Designing a minibinder against the copper chaperone PCu(A)C

The target is the copper chaperone PCu(A)C from an unclassified member of the Nitrosomonadales; the sequence shown may be one domain of it.

Target sequence: MKINYWIIFLIGVTVSATSSALDLNVDSPTIKAPRPGQNISAGFVKLISTKDLLIDSIESENISKIEVHTMKMEKSTNGETIMRMRKIEKPLLKANKAFILQPGADHLMFFGIQNTLSKGEKIKVTFNFLEKAQIVSKDIIFEVR

Starting binder, a minibinder of 94 residues: MTDDEILAQVRSILRSLFEDVAQYGGDPLQVADAILAAMFGDDEPRDEFRRLLLRSLLAVIDRIESEPNPRPENVPRYIAEGVDRVAAEVRAAQ

Predicted complex (target, then binder):
């Protein structure tokens, strides 16, 4: 006995339509053009998600490594004020709170930039988020400034 | 900003720079410019600020390279000495 292929097709389409998109507000994604002969630079963006997310990894073609760093002014053991930059492992985006990467604070570091980046150029940067142990990726277009 | 205020910030930046070079490697001049990008973004620091930072970085490198037995725990002292040398040079030129 043959099953109606129309019913099987409708069931298959319904299942495929359950894929959810990440609801992410992205504001002012930028990377500073490296100085001539240099392959390291900083970048900035503001992100707002409706869900708690961890940043699992960040990647872009022709860039070896992208990290989120913190920048804080701290007292040393000698009482001297120092600026300290540290990688943040698995940065947390809290639901409906701004996650701000900006000059003089938390920011992106781009290492091993293999191509010349000119002001006004656009590059694709892929953010791989963890939402409850599931990877959800978002491509963000960064402007070179 | 006064030169003293600039050189105080330069000292702080150099502390961070040498930690980053120790952790990640790389060319100190390249790391210095990446830190400036992280601090200022599109707002380039005044030419004199960047000039004093790079001058102080070179003074600290020279101090470290002239040290017969350089030790990581003494890097804060090498930085202070390099920056103080630049401060003295700036005052003598005024």
């Amino acid at each position: 006995m043959k099953i109606n292929y129309w019913i099987i097709f409708l069931i298959g389409v319904t299942v495929s339509a359950t894929s959810s998109a990440l609801d992410l507000n992205v504001d002012s994604p930028t990377i500073k053009a490296p100085r001539p002969g240099q392959n390291i630079s900083a970048g900035f963006v503001k992100l707002i998600s409706t869900k708690d997310l961890l940043i699992d990894s960040i990647e872009s073609e022709n860039i070896s490594k992208i990290e989120v760093h913190t920048m804080k002014m701290e007292k040393s053991t000698n009482g001297e004020t120092i600026m300290r930059m540290r990688k943040i492992e698995k940065p947390l985006l809290k639901a409906n709170k701004a996650f701000i990467l900006q000059p003089g604070a938390d920011h992106l570091m781009f290492f091993g930039i293999q191509n010349t980046l000119s002001k006004g150029e656009k590059i694709k940067v892929t953010f791989n988020f963890l939402e409850k142990a599931q990877i959800v990726s978002k491509d963000i277009i960064f402007e070179v400034r | 900003m006064t030169d003293d205020e600039i050189l105080a910030q330069v000292r702080s930046i150099l502390r961070s720079l040498f930690e980053d070079v120790a952790q990640y490697g790389g060319d100190p001049l390249q790391v210095a410019d990446a830190i400036l990008a992280a601090m200022f973004g599109d707002d380039e620091p005044r030419d004199e600020f960047r000039r004093l930072l790079l001058r102080s970085l070179l003074a600290v490198i020279d101090r470290i390279e002239s040290e017969p037995n350089p030790r990581p725990e003494n890097v804060p002292r090498y930085i202070a000495e390099g920056v103080d040398r630049v401060a003295a040079e700036v005052r003598a030129a005024q």

The structures and the outcomes described here were all computed, and no binding was measured.

The first step made the double mutation E19A/Y24D in the binder's helix 1. E19 had formed a salt bridge with the target's R84, while Y24 had only grazed the target's H69. Think of E19A/Y24D as a predicted downgrade to binding; the starting design stayed the best design so far. Neither new residue kept a steady contact with the target. In helix 2, the binder's Q30 also lost its hydrogen bond to N39. Alanine has no charge to offer R84, which probably contributed, but the two mutations were not tested apart.

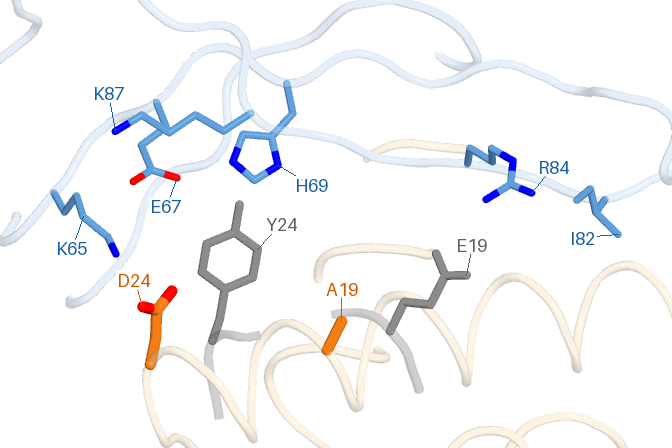
Close-up of E19A/Y24D, with the old side chains in gray, the new ones in orange and the target's residues, among them H69 and R84, in blue. In every panel, a dashed line is a polar contact in that particular model; the description keeps to bonds found in a majority of the models.

The second step was E19T/M39I. E19 again started from its salt bridge with R84. M39, in helix 2, packed against the target's M71 and M83, and its backbone hydrogen-bonded with the backbone of G104. Engineered into the best design so far, the E19T/M39I mutation was predicted to loosen binding to the target, so it was not kept. I39 held every contact that M39 had made, whereas T19 touched nothing steadily. The visible loss was therefore the salt bridge, since threonine carries no charge, though a subtler cost from I39 could not be ruled out.

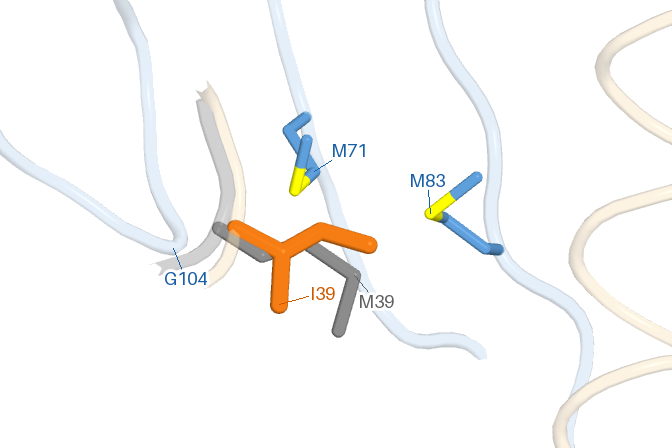
Close-up of M39I beside the target's M71, M83 and G104.

Next came G26D, a single mutation in the loop between helices 1 and 2. G26 had no steady contact with the target. Mutant: G26D; predicted classification: affinity-enhancing. It was carried forward as the best design so far. D26 made no steady contact either, so the contacts do not explain the gain. One possibility is that an added negative charge suited a target surface with several lysines and arginines, but nothing in the model confirmed it.

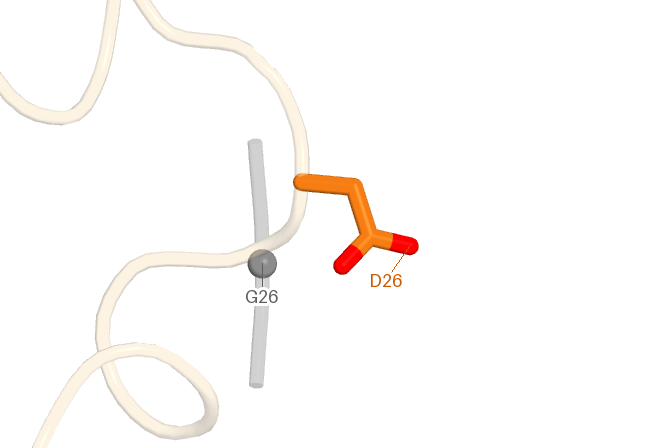
Close-up of G26D, where no target residue lies close enough to be drawn.

The following step combined A34V in helix 2 with R50F in helix 3. A34 packed on the target's I40. R50 lay against the target's R35, an awkward neighbor because both are positively charged. Tagged A34V/R50F, the binder was predicted to bind the target about as before, and the best design so far was left unchanged. V34 kept I40 and added M109, while F50 made only slight contact with R35. The salt bridge between the binder's R15 and the target's E80 disappeared. Small gains and losses may have canceled out.

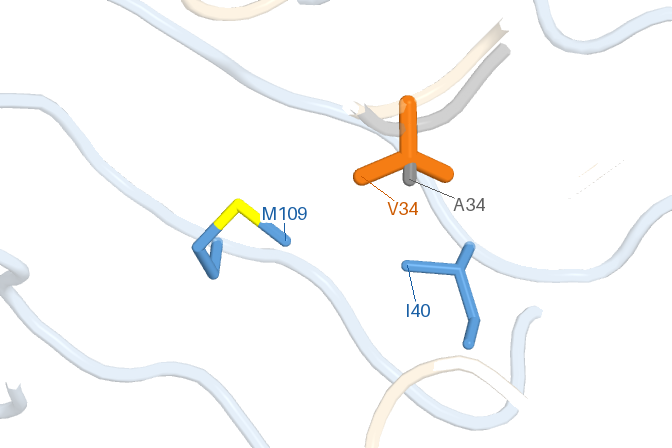
Close-up of A34V beside the target's I40 and M109.

R15E/A22G changed two positions in helix 1. R15 had paired with the target's E80 in a salt bridge and packed on I82; A22 had no steady contact. With R15E/A22G, the binder was predicted to bind the target more tightly, and this became the best design so far. Surprisingly, E15 lost both of R15's contacts, and G22 gained none. Elsewhere in helix 1, I13 gained a backbone-to-backbone hydrogen bond with M83 and Q23 a hydrogen bond to K65, while S16 lost its hydrogen bond to the backbone of M83. A slight resettling of the helix might account for the gain, but it cannot be assigned to either mutation.

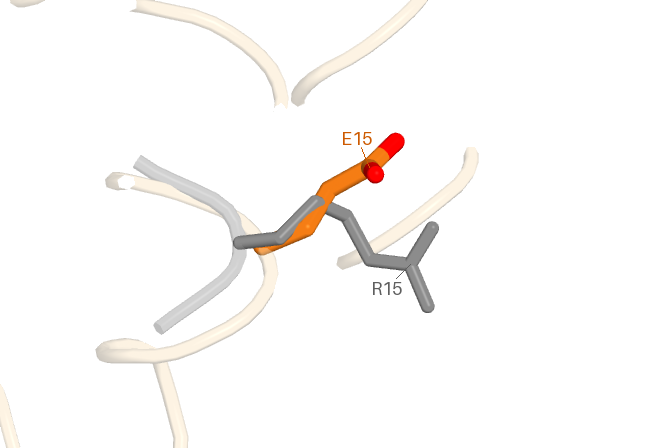
Close-up of R15E, with the old binder laid onto the new pose and no target residue close enough to be drawn.

The next step, I35E/A38M, altered two positions in helix 2. I35 made only light contact with the target's M71. A38 packed on H107, and its backbone hydrogen-bonded with the backbone of G104. In the computational screen, I35E/A38M was predicted to weaken binding severely, and it was dropped. The model could not place this binder reliably, so no new contacts can be read. A charged glutamate facing methionine and a long side chain in place of a small alanine are both plausible culprits.

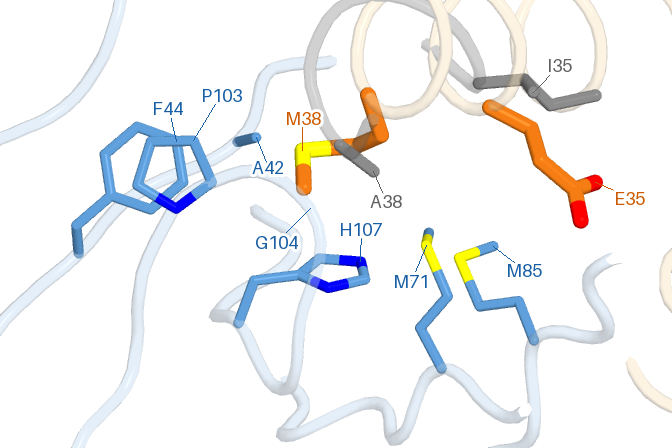
Close-up of I35E/A38M, with target residues including M71, G104 and H107.

Y24F/A37L followed. By now Y24 packed on the target's I40, M109 and F111, while A37, in helix 2, lightly brushed K32, S41, A42 and F44. Think of Y24F/A37L as a large predicted downgrade to binding; the best design so far did not change. Again the binder had no trustworthy placement. Phenylalanine differs from tyrosine only by a hydroxyl, while leucine is much bulkier than alanine, so crowding at position 37 is a reasonable suspicion, not a demonstrated cause.

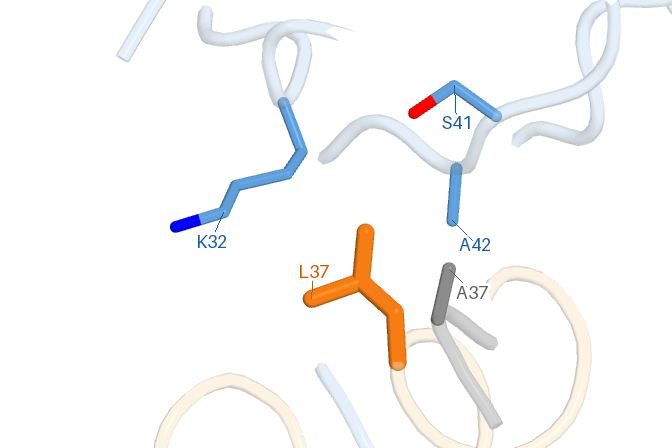
Close-up of A37L beside the target's K32, S41 and A42.

M39H was tested alone. M39 packed on the target's M71 and shared a backbone-to-backbone hydrogen bond with G104. Engineered into the best design so far, the M39H mutation was predicted to loosen binding to the target by a wide margin, and it was rejected. H39 kept both contacts and even packed on M83, so the contact pattern does not explain the loss. A likely reason is polarity: histidine's ring is a poorer match than methionine's greasy, flexible chain for a surface built of methionines.

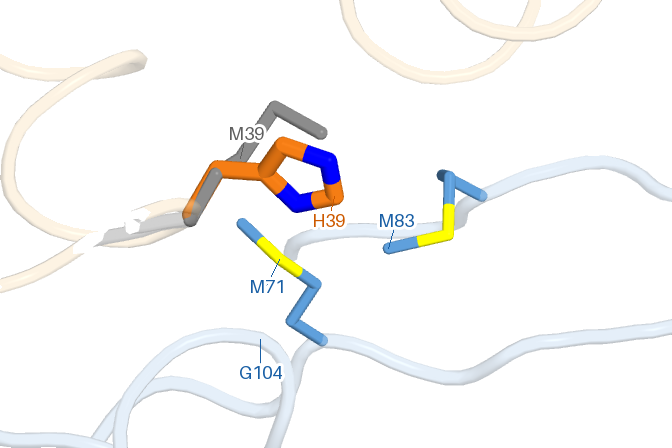
Close-up of M39H beside the target's M71, M83 and G104.

The next pair was S16A/A37N. S16, in helix 1, packed on the target's R84 and hydrogen-bonded to the backbone of M85; A37 still only brushed K32, S41, A42 and F44. Mutant: S16A/A37N; predicted classification: strongly affinity-reducing. The best design so far stood. A16 kept the packing on R84 but lost the hydrogen bond, as alanine has no hydroxyl. N37 packed on K32 and hydrogen-bonded to S41, yet the backbone hydrogen bonds from I13 to M83 and from G41 to K32 were lost. The new contacts evidently did not compensate in the model.

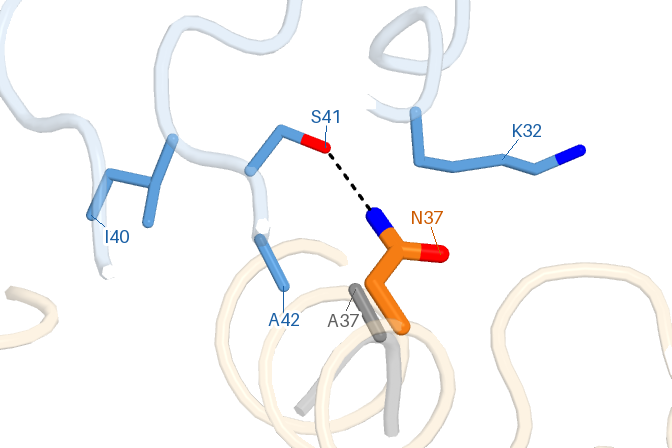
Close-up of A37N beside the target's K32, I40, S41 and A42.

A8Q/M39H then paired a helix 1 mutation with the histidine already tried. A8 had no steady contact with the target, and M39 stood as before, packed on M71 and bonded through its backbone to G104. Tagged A8Q/M39H, the binder was predicted to bind the target far less readily, and it was set aside. Q8 did gain a hydrogen bond to the backbone of T81, and H39 repeated its earlier contacts. Since M39H alone had brought a large loss, it probably accounts for much of this one; the worth of Q8 remains unknown.

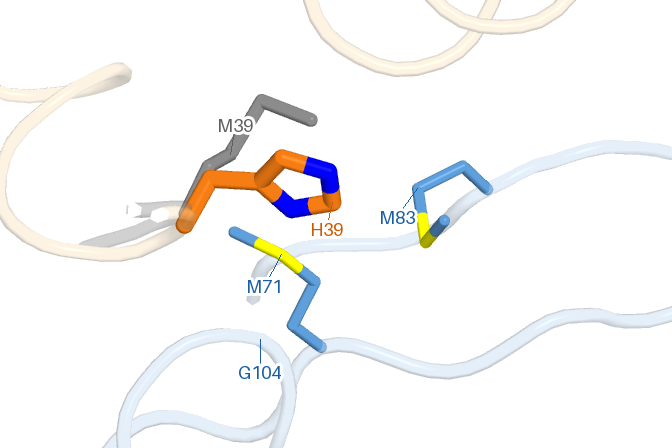
Close-up of M39H, from the A8Q/M39H pair, beside the target's M71, M83 and G104.

I35Q/A37R returned to helix 2. I35 had its light contact with M71, and A37 its light contacts with K32, S41, A42 and F44. With I35Q/A37R, the binder was predicted to bind the target less tightly, and the best design so far was retained. Q35 hydrogen-bonded to H69 and H107 and packed on M85 and M109. R37 hydrogen-bonded to the backbone of A33 but sat near K32 and R35, all positively charged. The whole binder shifted, moving helix 1 contacts from I82 and M83 toward E80, T81 and M73. Repulsion around R37 may have offset the new contacts.

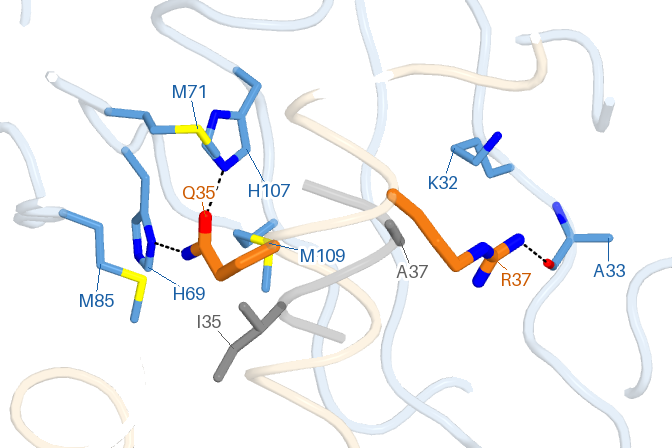
Close-up of I35Q/A37R, with target residues including K32, H69, M85 and H107.

Q23N/Y24H changed neighboring residues in helix 1. Q23 hydrogen-bonded to the target's K65 and packed on F111; Y24 packed on I40, M109 and F111. In the computational screen, Q23N/Y24H was predicted to weaken binding greatly, so it was not carried forward. The model gave no dependable placement from which to read new contacts. Both replacements are smaller, and histidine is more polar than tyrosine, so poorer coverage of this hydrophobic patch is a fair guess.

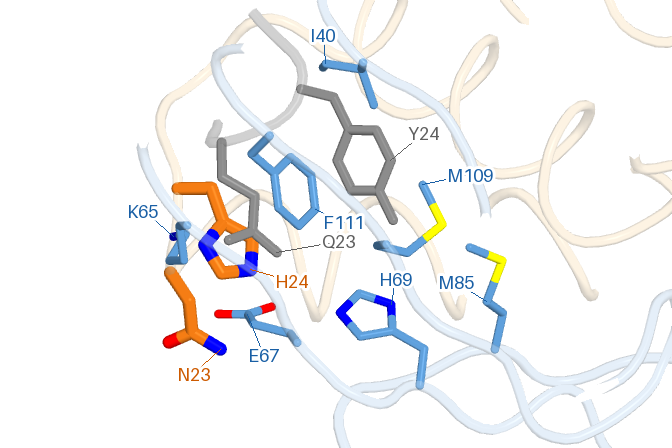
Close-up of Q23N/Y24H laid onto the earlier design's pose, with target residues including I40, K65, M109 and F111.

Q30M/A38I was tried in helix 2. Q30 packed on the target's Q38 and I40 and hydrogen-bonded to N39, both to its side chain and to its backbone. A38 packed on H107 and kept its backbone bond with G104. Think of Q30M/A38I as a predicted downgrade to binding, and a large one; the best design so far remained in place. M30 kept only the packing on Q38, because methionine cannot replace glutamine's hydrogen bonds. I38 added packing on M85 and M109, but contacts from S12, I13 and A34 vanished. The pair cannot be untangled.

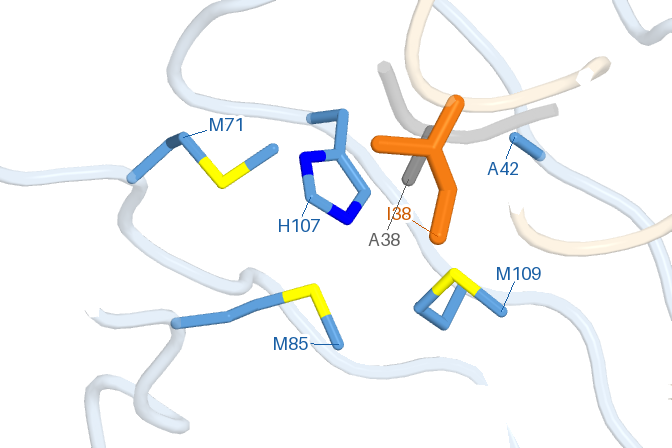
Close-up of A38I, with target residues including M71, M85, H107 and M109.

I35Y was made alone. I35 had made only light contact with M71. Engineered into the best design so far, the I35Y mutation was predicted to loosen binding to the target substantially, and it was discarded. Y35 packed on M85 and M109, and A37 gained packing on K32. In exchange, helix 1 lost I13's backbone bond with M83, S16's packing on R84 and L17's packing on M85. The large ring probably won its own contacts by disturbing its neighbors.

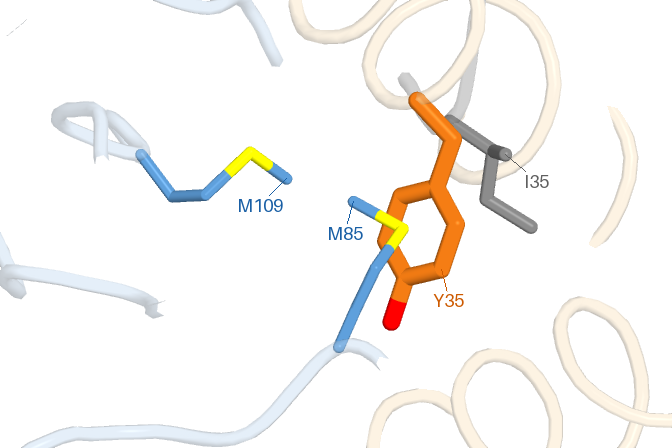
Close-up of I35Y beside the target's M85 and M109.

A8V/D42L joined a helix 1 mutation to one in the loop after helix 2. A8 had no steady contact, while D42 packed on the target's R145 and formed a salt bridge with it. Mutant: A8V/D42L; predicted classification: strongly affinity-enhancing. It became the best design so far. V8 touched nothing steadily. L42 gave up the salt bridge but packed on both K32 and R145, perhaps against the carbon-rich parts of those long side chains. Helix 1 also moved, with Q9, S12 and I13 now meeting T81. This step alone could not divide the credit.

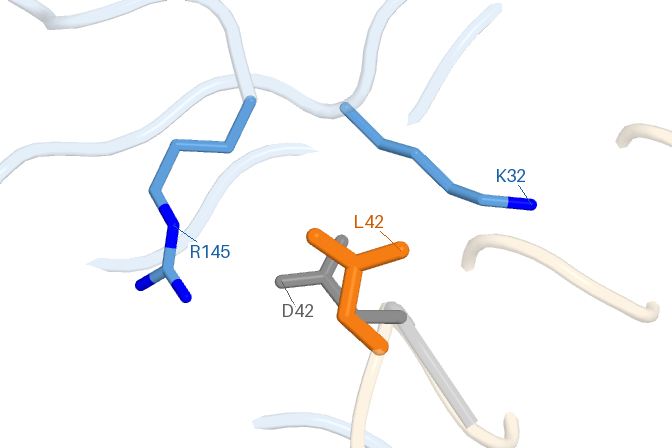
Close-up of D42L beside the target's K32 and R145.

L42D then put aspartate back at position 42 while leaving V8 in place. L42 packed on K32 and R145. Tagged L42D, the binder was predicted to bind the target far less readily, and the leucine was kept. D42 made only slight contact with K32 and R145, and helix 1 slid back from T81 toward I82 and M83. This reversal isolated position 42: with V8 present, leucine was strongly favored over aspartate, probably because it packed better. Whether V8 helped on its own remained unsettled.

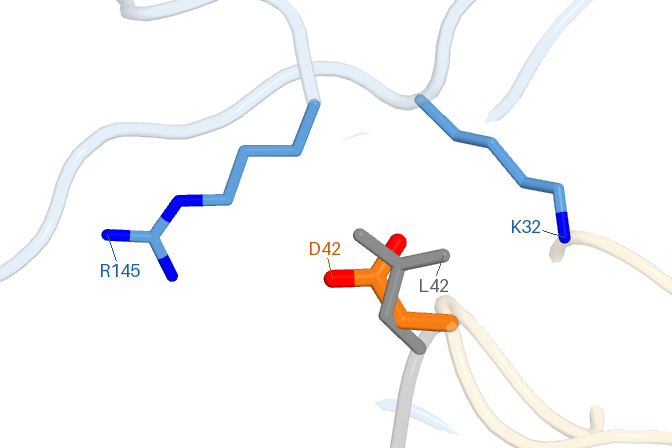
Close-up of L42D beside the target's K32 and R145.

The best design overall was therefore the one carrying A8V, R15E, A22G, G26D and D42L, predicted to bind far better than the starting binder.

Final binder sequence: MTDDEILVQVRSILESLFEDVGQYGDDPLQVADAILAAMFGLDEPRDEFRRLLLRSLLAVIDRIESEPNPRPENVPRYIAEGVDRVAAEVRAAQ

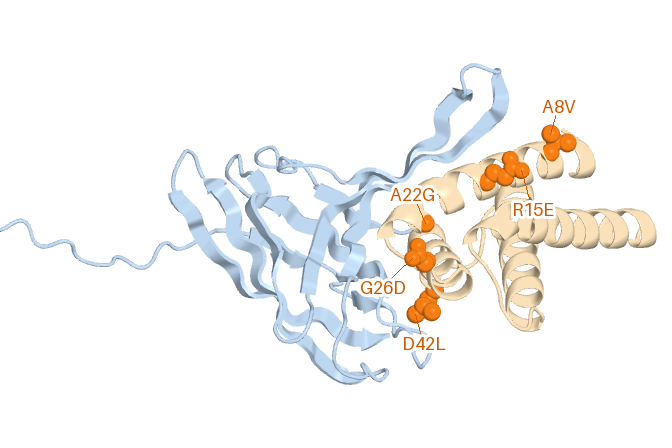
The whole final complex, with the target in pale blue, the binder in pale orange and the side chains that differ from the start as orange spheres.

Taken together, the predictions favor a binder that covers this target's methionine-rich strands with hydrophobic side chains and meets its arginines with acids at the edges. In helix 1, I13, L17 and V21 supply the greasy contacts, and E19 and D20 pair with R84. Both replacements of E19 ranked worse, though always with a second mutation. Y24 offers an aromatic ring to H69 and F111; its replacements also fared badly, but never alone.

In helix 2, position 39 favors methionine, and histidine there is clearly disfavored. Q30 suits the polar edge at Q38 and N39, and D33, like E65 in helix 3, pairs with R35. Positions 37 and 38 appear to want small alanines: every larger residue tried came with a drop, though always in company. At position 35, tyrosine is disfavored on its own evidence, while glutamate and glutamine failed only in pairs. Position 42 favors leucine over K32 and R145, a reminder that an acid beside an arginine is not always the better choice.

The predictions advise against bulk where helix 2 lies close, against polar groups facing the methionines, and against added positive charge near K32 and R35. They also advise against judging by contact lists alone: G26D and R15E/A22G ranked better without any new contact at the mutated positions.